Mutations in a minibinder against a VirK family protein

The binder covers a face of β-strands and adjoining loops on a VirK family protein from Enterobacteriaceae, a surface that mixes hydrophobic and aromatic side chains with charged ones. The binder is a helical miniprotein of 76 residues. All structures and effects on binding here are computed, presumably sensible estimates, and none has been measured.

Target sequence: MQHEKTIKYEEIKSALMAGHNVSFTFELDFCQHHHPEVNNIIVTGRQRIESYMIYRNIDSMECIAFSTQHLTITSNGTPVIEISKYVIKNTDAKNITLKNYFLAPHDYSALKDPLFFEGNLGESFIFILHNSSTYNTEK

Starting binder: MRIIFGANFDFEELISIAEDWLEELEEETKDDIPLKNIWKILKAEIEKAINSGDKEKLKDAIEDLIFFEFFFIRKQ

Here is the predicted structure of the unmutated complex.
């Protein structure tokens, strides 16, 4: 049984620019962070990238950024807007970051400090390119 | 409001870039309470990074300006 190959930066970039459906999962246990309160959090399911930005950062490194936003409820029953900033860097290691903000729904004031995670493509973040076979079968 | 990336900016240059960018975003966010609160978050992160003296933290805070400007402040 073959293991799934790691999807790399250029493959993600090409799929997004071609308008393909790109989704991902992540595992906090494989991320570097300093938030012990989130140990053993398991993200199940798949999130799709809806909008993205390809840009050069302040160091002139090409990156892909995207966000997710959703309304959640804390264990105390407080509604929260979570904004998740994802950045994929065109590098070999520590090439994806997640910063998660927690905002009040009515005015976007900060409810707590953001959480920051660093990870690697194919380890802590696994991407799925739904239309990559179309590229291989066109002809 | 164009930023020239790829120059090897020193810490003082990064401070100037960040402060000019925050001032511009303040004008664009002042009349919308949710956007103003996003701006306050960004300002606090920039100030913390400047006070730390850590060039990499300041670069990270500038990346947050880029992100929020594109996805939330200037929505496309």
């Amino acid at each position: 049984m073959q293991h799934e190959k790691t999807i790399k930066y250029e493959e993600i970039k090409s799929a997004l620019m071609a308008g393909h459906n790109v989704s991902f999962t992540f595992e906090l246990d494989f991320c570097q962070h300093h938030h012990p309160e989130v140990n053993n959090i398991i993200v199940t399911g798949r999130q799709r990238i809806e909008s993205y930005m390809i840009y050069r950062n302040i160091d002139s490194m090409e990156c892909i950024a995207f966000s997710t936003q959703h309304l959640t409820i804390t264990s105390n029953g407080t509604p929260v807007i979570e904004i998740s900033k994802y950045v994929i860097k065109n590098t070999d290691a520590k090439n994806i970051t997640l910063k998660n903000y927690f905002l009040a729904p009515h005015d976007y004031s900060a409810l707590k400090d953001p959480l920051f995670f660093e990870g690697n493509l194919g380890e802590s973040f696994i991407f799925i390119l739904h239309n990559s076979s179309t590229y291989n079968t066109e002809k | 409001m164009r930023i020239i990336f790829g120059a090897n900016f020193d810490f003082e240059e990064l401070i100037s870039i960040a402060e000019d960018w925050l001032e511009e975003l303040e004008e664009e966010t002042k009349d919308d309470i949710p956007l103003k609160n996003i701006w306050k978050i960004l300002k606090a992160e920039i100030e913390k990074a400047i006070n730390s003296g850590d060039k990499e933290k300041l670069k990270d805070a500038i990346e947050d300006l880029i992100f929020f400007e594109f996805f939330f402040i200037r929505k496309q």

The binder's third helix lies across the strands, its second helix reaches the target loop around D107, and its N-terminal loop sits beside target I58. Each mutant is made from and compared with the baseline, the best design up to that point.

F68M, in the third helix, is expected to be a much weaker binder. The phenylalanine rests against target I83 and Y101, whereas methionine finds no steady contact, and binder F71 also loses target Y52 and M53. A flexible chain seems a poor substitute for a flat ring here.

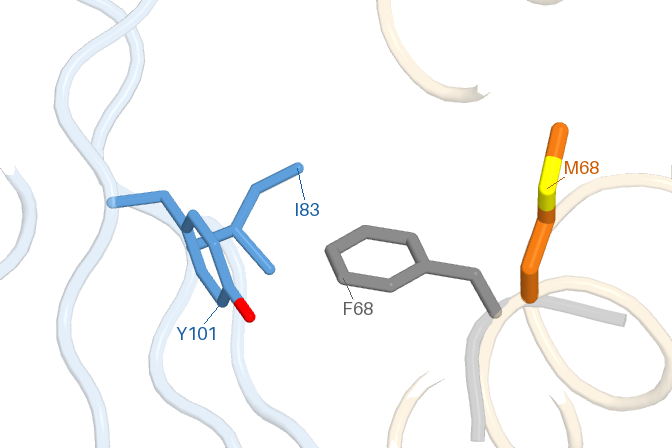
F68M beside target I83 and Y101, with the old side chain gray, the new one orange and target residues blue. These views use one predicted model apiece and draw its polar contacts as dashes; the description keeps to bonds found in a majority of the models.

With E63N, earlier in that helix, predicted affinity is lower. The glutamate hydrogen-bonds to target Y55 and the backbone of I58, and touches N57. The shorter, neutral asparagine keeps the I58 bond and N57 contact but loses Y55, a plausible cause of the drop. Binder D64 also loses its hydrogen bond to target Y101.

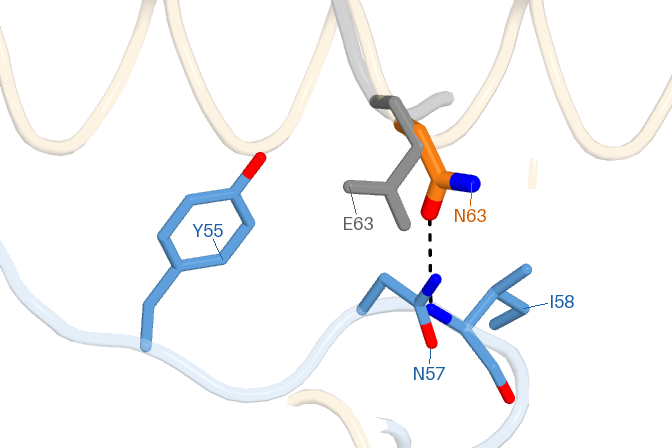
E63N with target Y55, N57 and I58.

F72Q, near the end of the third helix, makes a far poorer predicted binder. The ring lies against target I83, while glutamine holds no steady contact, probably being too polar and flexible to cover that hydrophobic side chain. The salt bridge from binder E45 to target K99 also goes.

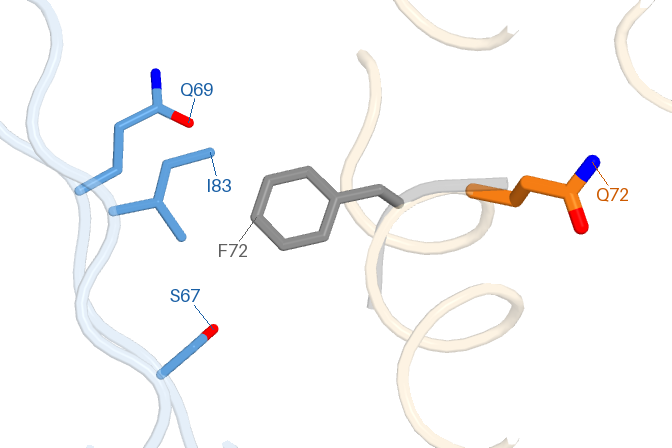
F72Q with target S67, Q69 and I83.

For F68I, predicted affinity is much lower. Isoleucine keeps neither of the ring's contacts with target I83 and Y101. Since it is hydrophobic, like methionine, the position appears to need the reach and shape of the ring as well.

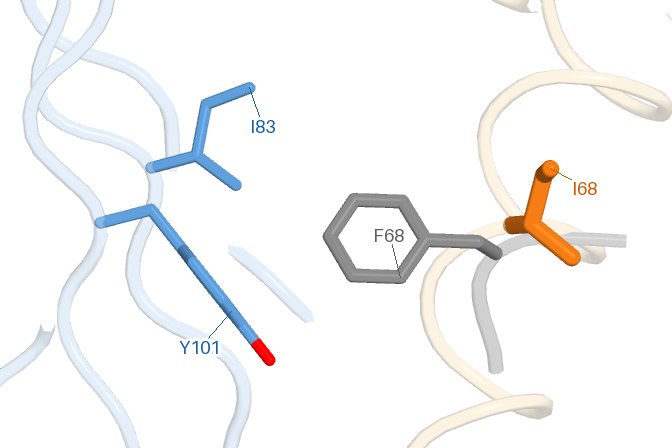
F68I with target I83 and Y101.

I33N, in the second helix, is expected to bind far more weakly. The isoleucine touches target D107, and with asparagine the binder can no longer be placed reliably. That lost contact hardly explains so large an effect, though the isoleucine may also support the binder's own fold.

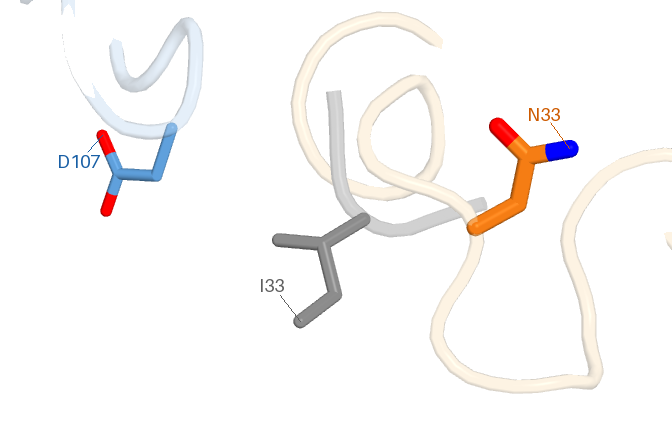
I33N with target D107.

F5Y with F68L gives a poorer predicted binder. In the N-terminal loop, F5 touches target N57 and I58, while the more polar tyrosine moves to R56. Leucine at 68 loses target I83 and Y101, as the other non-aromatic replacements do, but the effects of the two mutations cannot be separated.

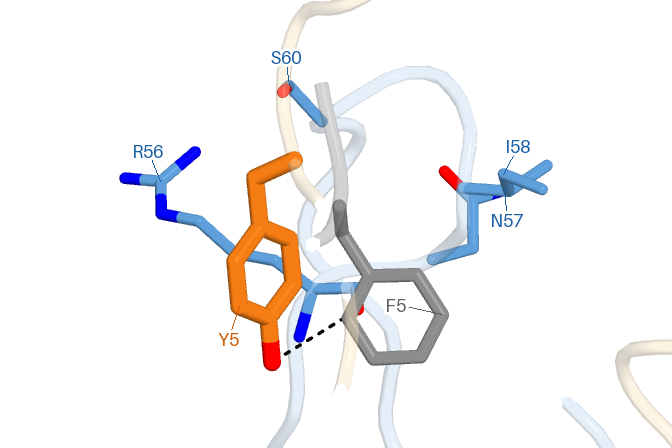
F5Y with target R56, N57, I58 and S60.

F71Q, in the third helix, has much lower predicted affinity. The phenylalanine nestles among target Y52, M53, A65 and F66, whereas glutamine only grazes S67. An amide presumably cannot fill this largely hydrophobic patch, and new contacts from binder F67 to target A65 and F66 do not compensate.

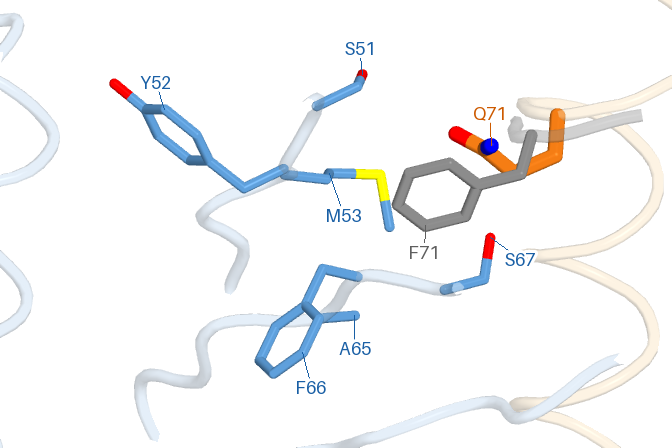
F71Q with target S51, Y52, M53, A65, F66 and S67.

Combining F9M with E63F is expected to give a much weaker binder. In the baseline, the loop residue F9 touches target I58, and E63 hydrogen-bonds to Y55 and the I58 backbone. The mutant yields no trustworthy bound structure. Phenylalanine cannot make the glutamate's hydrogen bonds, but this pair alone does not show which mutation is responsible.

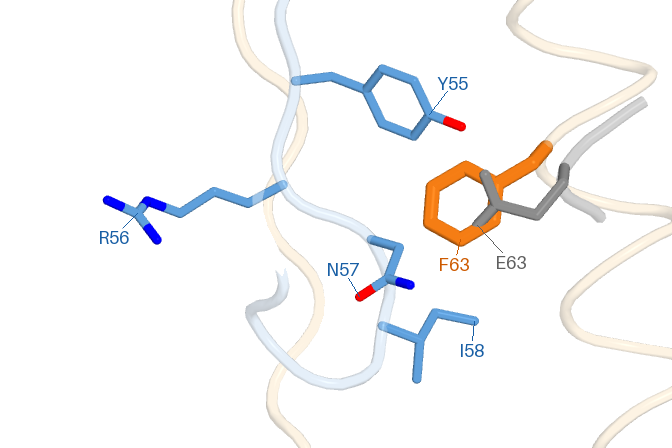
E63F with target Y55, R56, N57 and I58.

A7L with F70D is a far poorer predicted binder. Leucine reaches target S60 from the N-terminal loop, where alanine has no steady contact. In the third helix, aspartate still touches target M53 as F70 does, but binder I66 loses M53. Replacing a ring with a charge beside methionine is plausibly costly, although neither mutation is isolated.

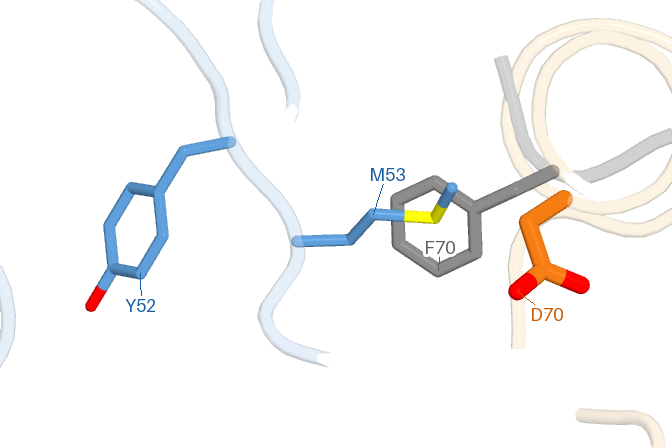
F70D with target Y52 and M53.

With P34N, in the second helix, predicted affinity is higher. Both proline and asparagine lie against target D107 and Y108, so the contacts do not explain the gain. Asparagine may relax the backbone while offering a neutral polar group to the loop. P34N enters the baseline.

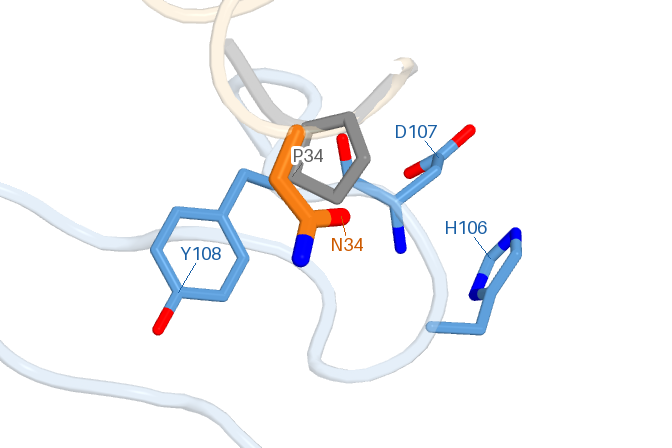
P34N with target H106, D107 and Y108.

N34E is expected to be a much weaker binder than this new baseline. Glutamate touches the same target residues, D107 and Y108, but brings a negative charge near the aspartate, and repulsion may shift the binder. Farther away, binder F68 loses target I83 and Y101, and binder E63 switches its hydrogen bond from target Y55 to N57.

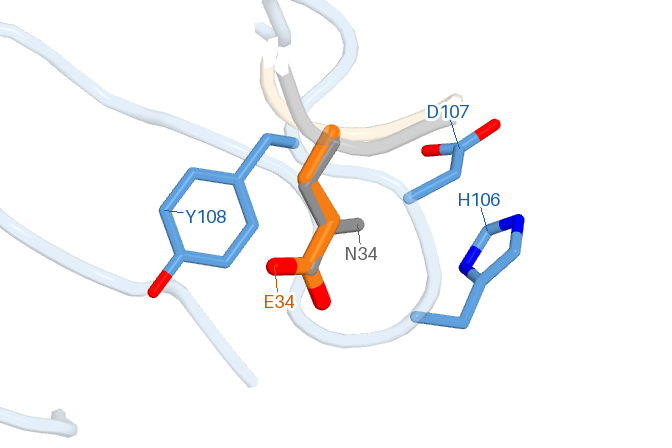
N34E with target H106, D107 and Y108.

Pairing I3L with E63N lowers predicted affinity. Neither side chain at loop position 3 makes steady contact with the target. Asparagine at 63 again gives up the hydrogen bond to target Y55, settling against N57 and I58 and bonding to the I58 backbone. The outcome resembles that of E63N alone.

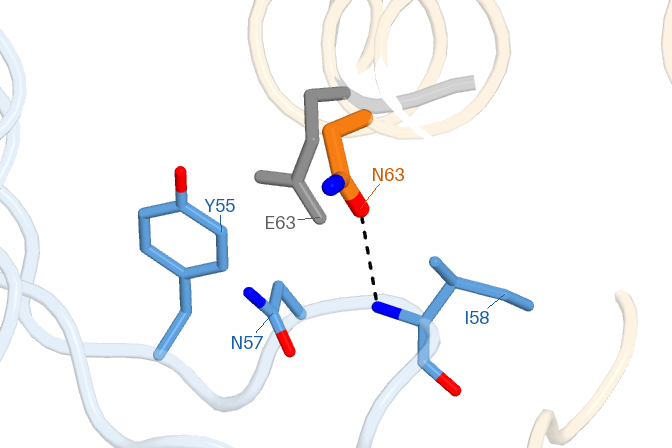
E63N, from the pair with I3L, beside target Y55, N57 and I58.

S52A with F72Y is expected to be a stronger binder. Binder position 52, in the second helix, has no steady target contact before or after. Tyrosine at 72 keeps the ring against target I83 and now touches S67 and hydrogen-bonds to it. That bond is an attractive explanation, but alanine may also stabilize the helix, and neither mutation is tested alone. Both join P34N in the baseline.

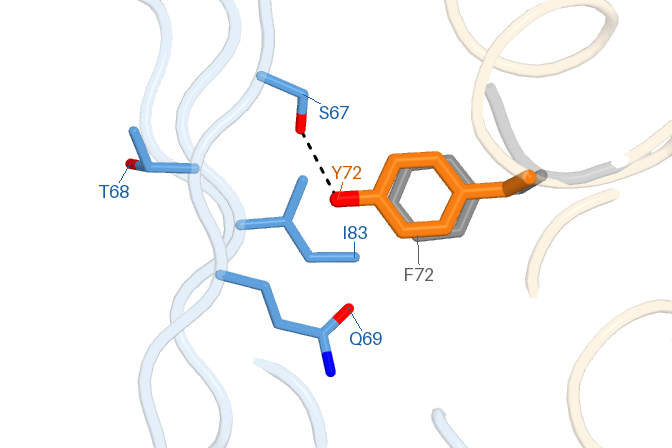
F72Y with target S67, T68, Q69 and I83.

E63Q is a poorer predicted binder. Glutamine keeps the contact with target N57 but loses the hydrogen bond to Y55. As it is about as long as glutamate, the carboxylate itself seems to matter, perhaps as the stronger acceptor for the tyrosine hydroxyl.

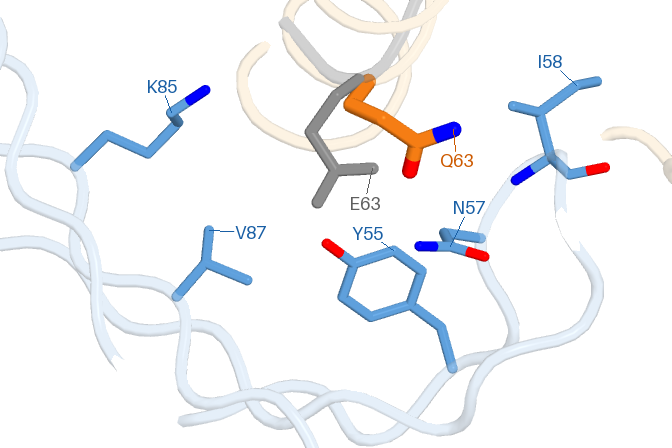
E63Q with target Y55, N57, I58, K85 and V87.

For M1F with Y72D, predicted affinity falls sharply. The N-terminal methionine touches target M53, which phenylalanine does not steadily do. Aspartate at 72 loses both I83 and the bond to S67. This fits the need for a ring suggested by F72Q, though M1F may share the cost.

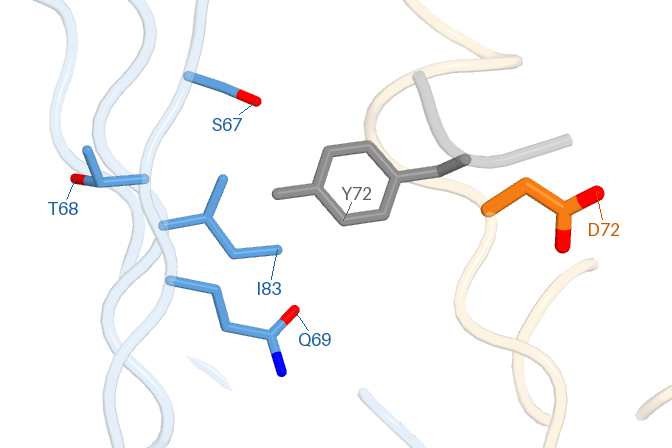
Y72D with target S67, T68, Q69 and I83.

F9M on its own leaves predicted affinity about the same. Methionine gives up the ring's contact with target I58, and binder I4 loses it too, but binder F5 moves onto I58, perhaps compensating. This points to E63F as the likelier problem in the earlier pair, although the baseline has changed since then. F9 is retained.

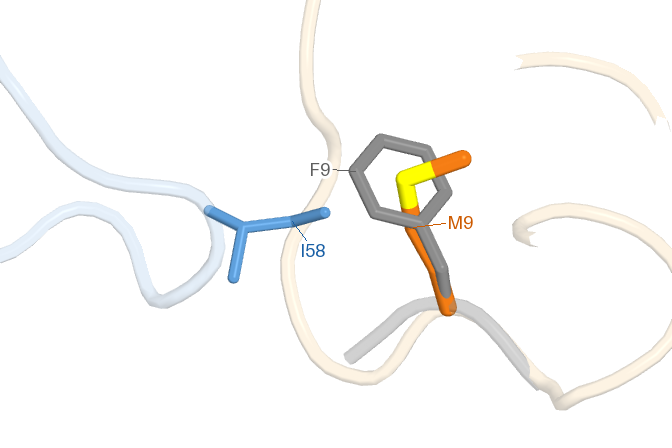
F9M with target I58.

E63N with F70L is expected to be a far weaker binder. Asparagine once more trades the bond to target Y55 for one to the I58 backbone. Leucine keeps the ring's contact with target M53 and adds Y55, but binder M1 and I66 both lose M53. The drop exceeds that of E63N alone on an earlier baseline, which suggests, without isolating it, a cost from F70L.

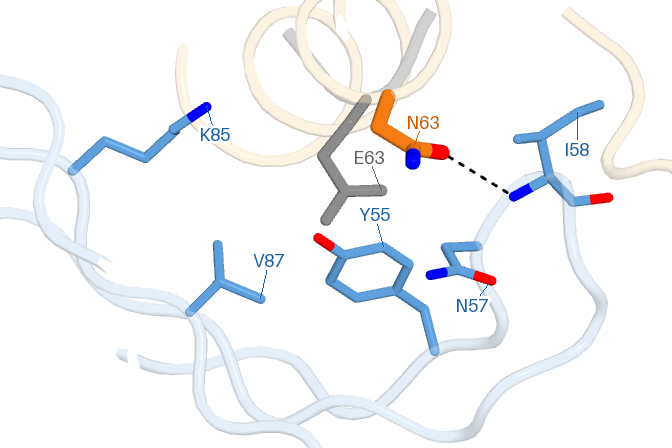
E63N, from the pair with F70L, beside target Y55, N57, I58, K85 and V87.

The best design carries P34N, S52A and F72Y. It is a better predicted binder than the start, and its interface is modelled with confidence.

Final binder: MRIIFGANFDFEELISIAEDWLEELEEETKDDINLKNIWKILKAEIEKAINAGDKEKLKDAIEDLIFFEFFYIRKQ

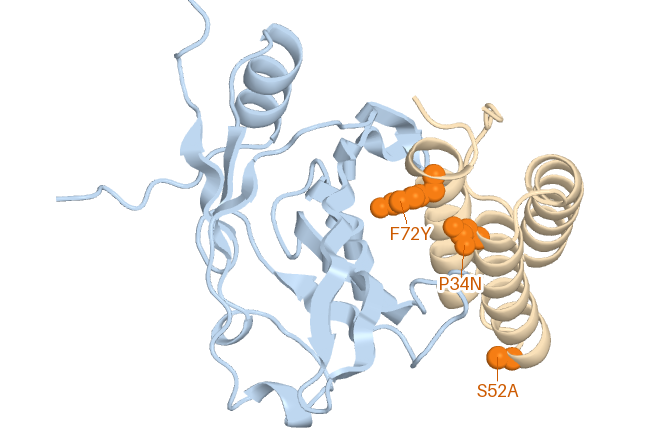
The final complex, with the target pale blue, the binder pale orange and side chains that differ from the start as orange spheres.

On this target, the predictions favor aromatic rings along the binder's third helix: F68 against target I83 and Y101, F71 in the patch formed by Y52, M53, A65 and F66, and a ring at 72 over I83, with tyrosine also reaching S67. They disfavor aliphatic replacements at 68 and glutamine at 71 or 72. Phenylalanine also seems preferable at 70, beside target M53, though that evidence comes only from paired mutations.

Around these rings, the predictions favor glutamate over either amide at binder position 63, where it bonds to target Y55. Binder D64 pairs with target K85 and K99, and binder E45 with K99, but neither is tested by mutation. Beside target D107, the preference is for isoleucine over asparagine at 33 and for neutral asparagine at 34, where a negative charge is best avoided. Binder position 9, by target I58, appears more forgiving and accepts methionine as well as phenylalanine.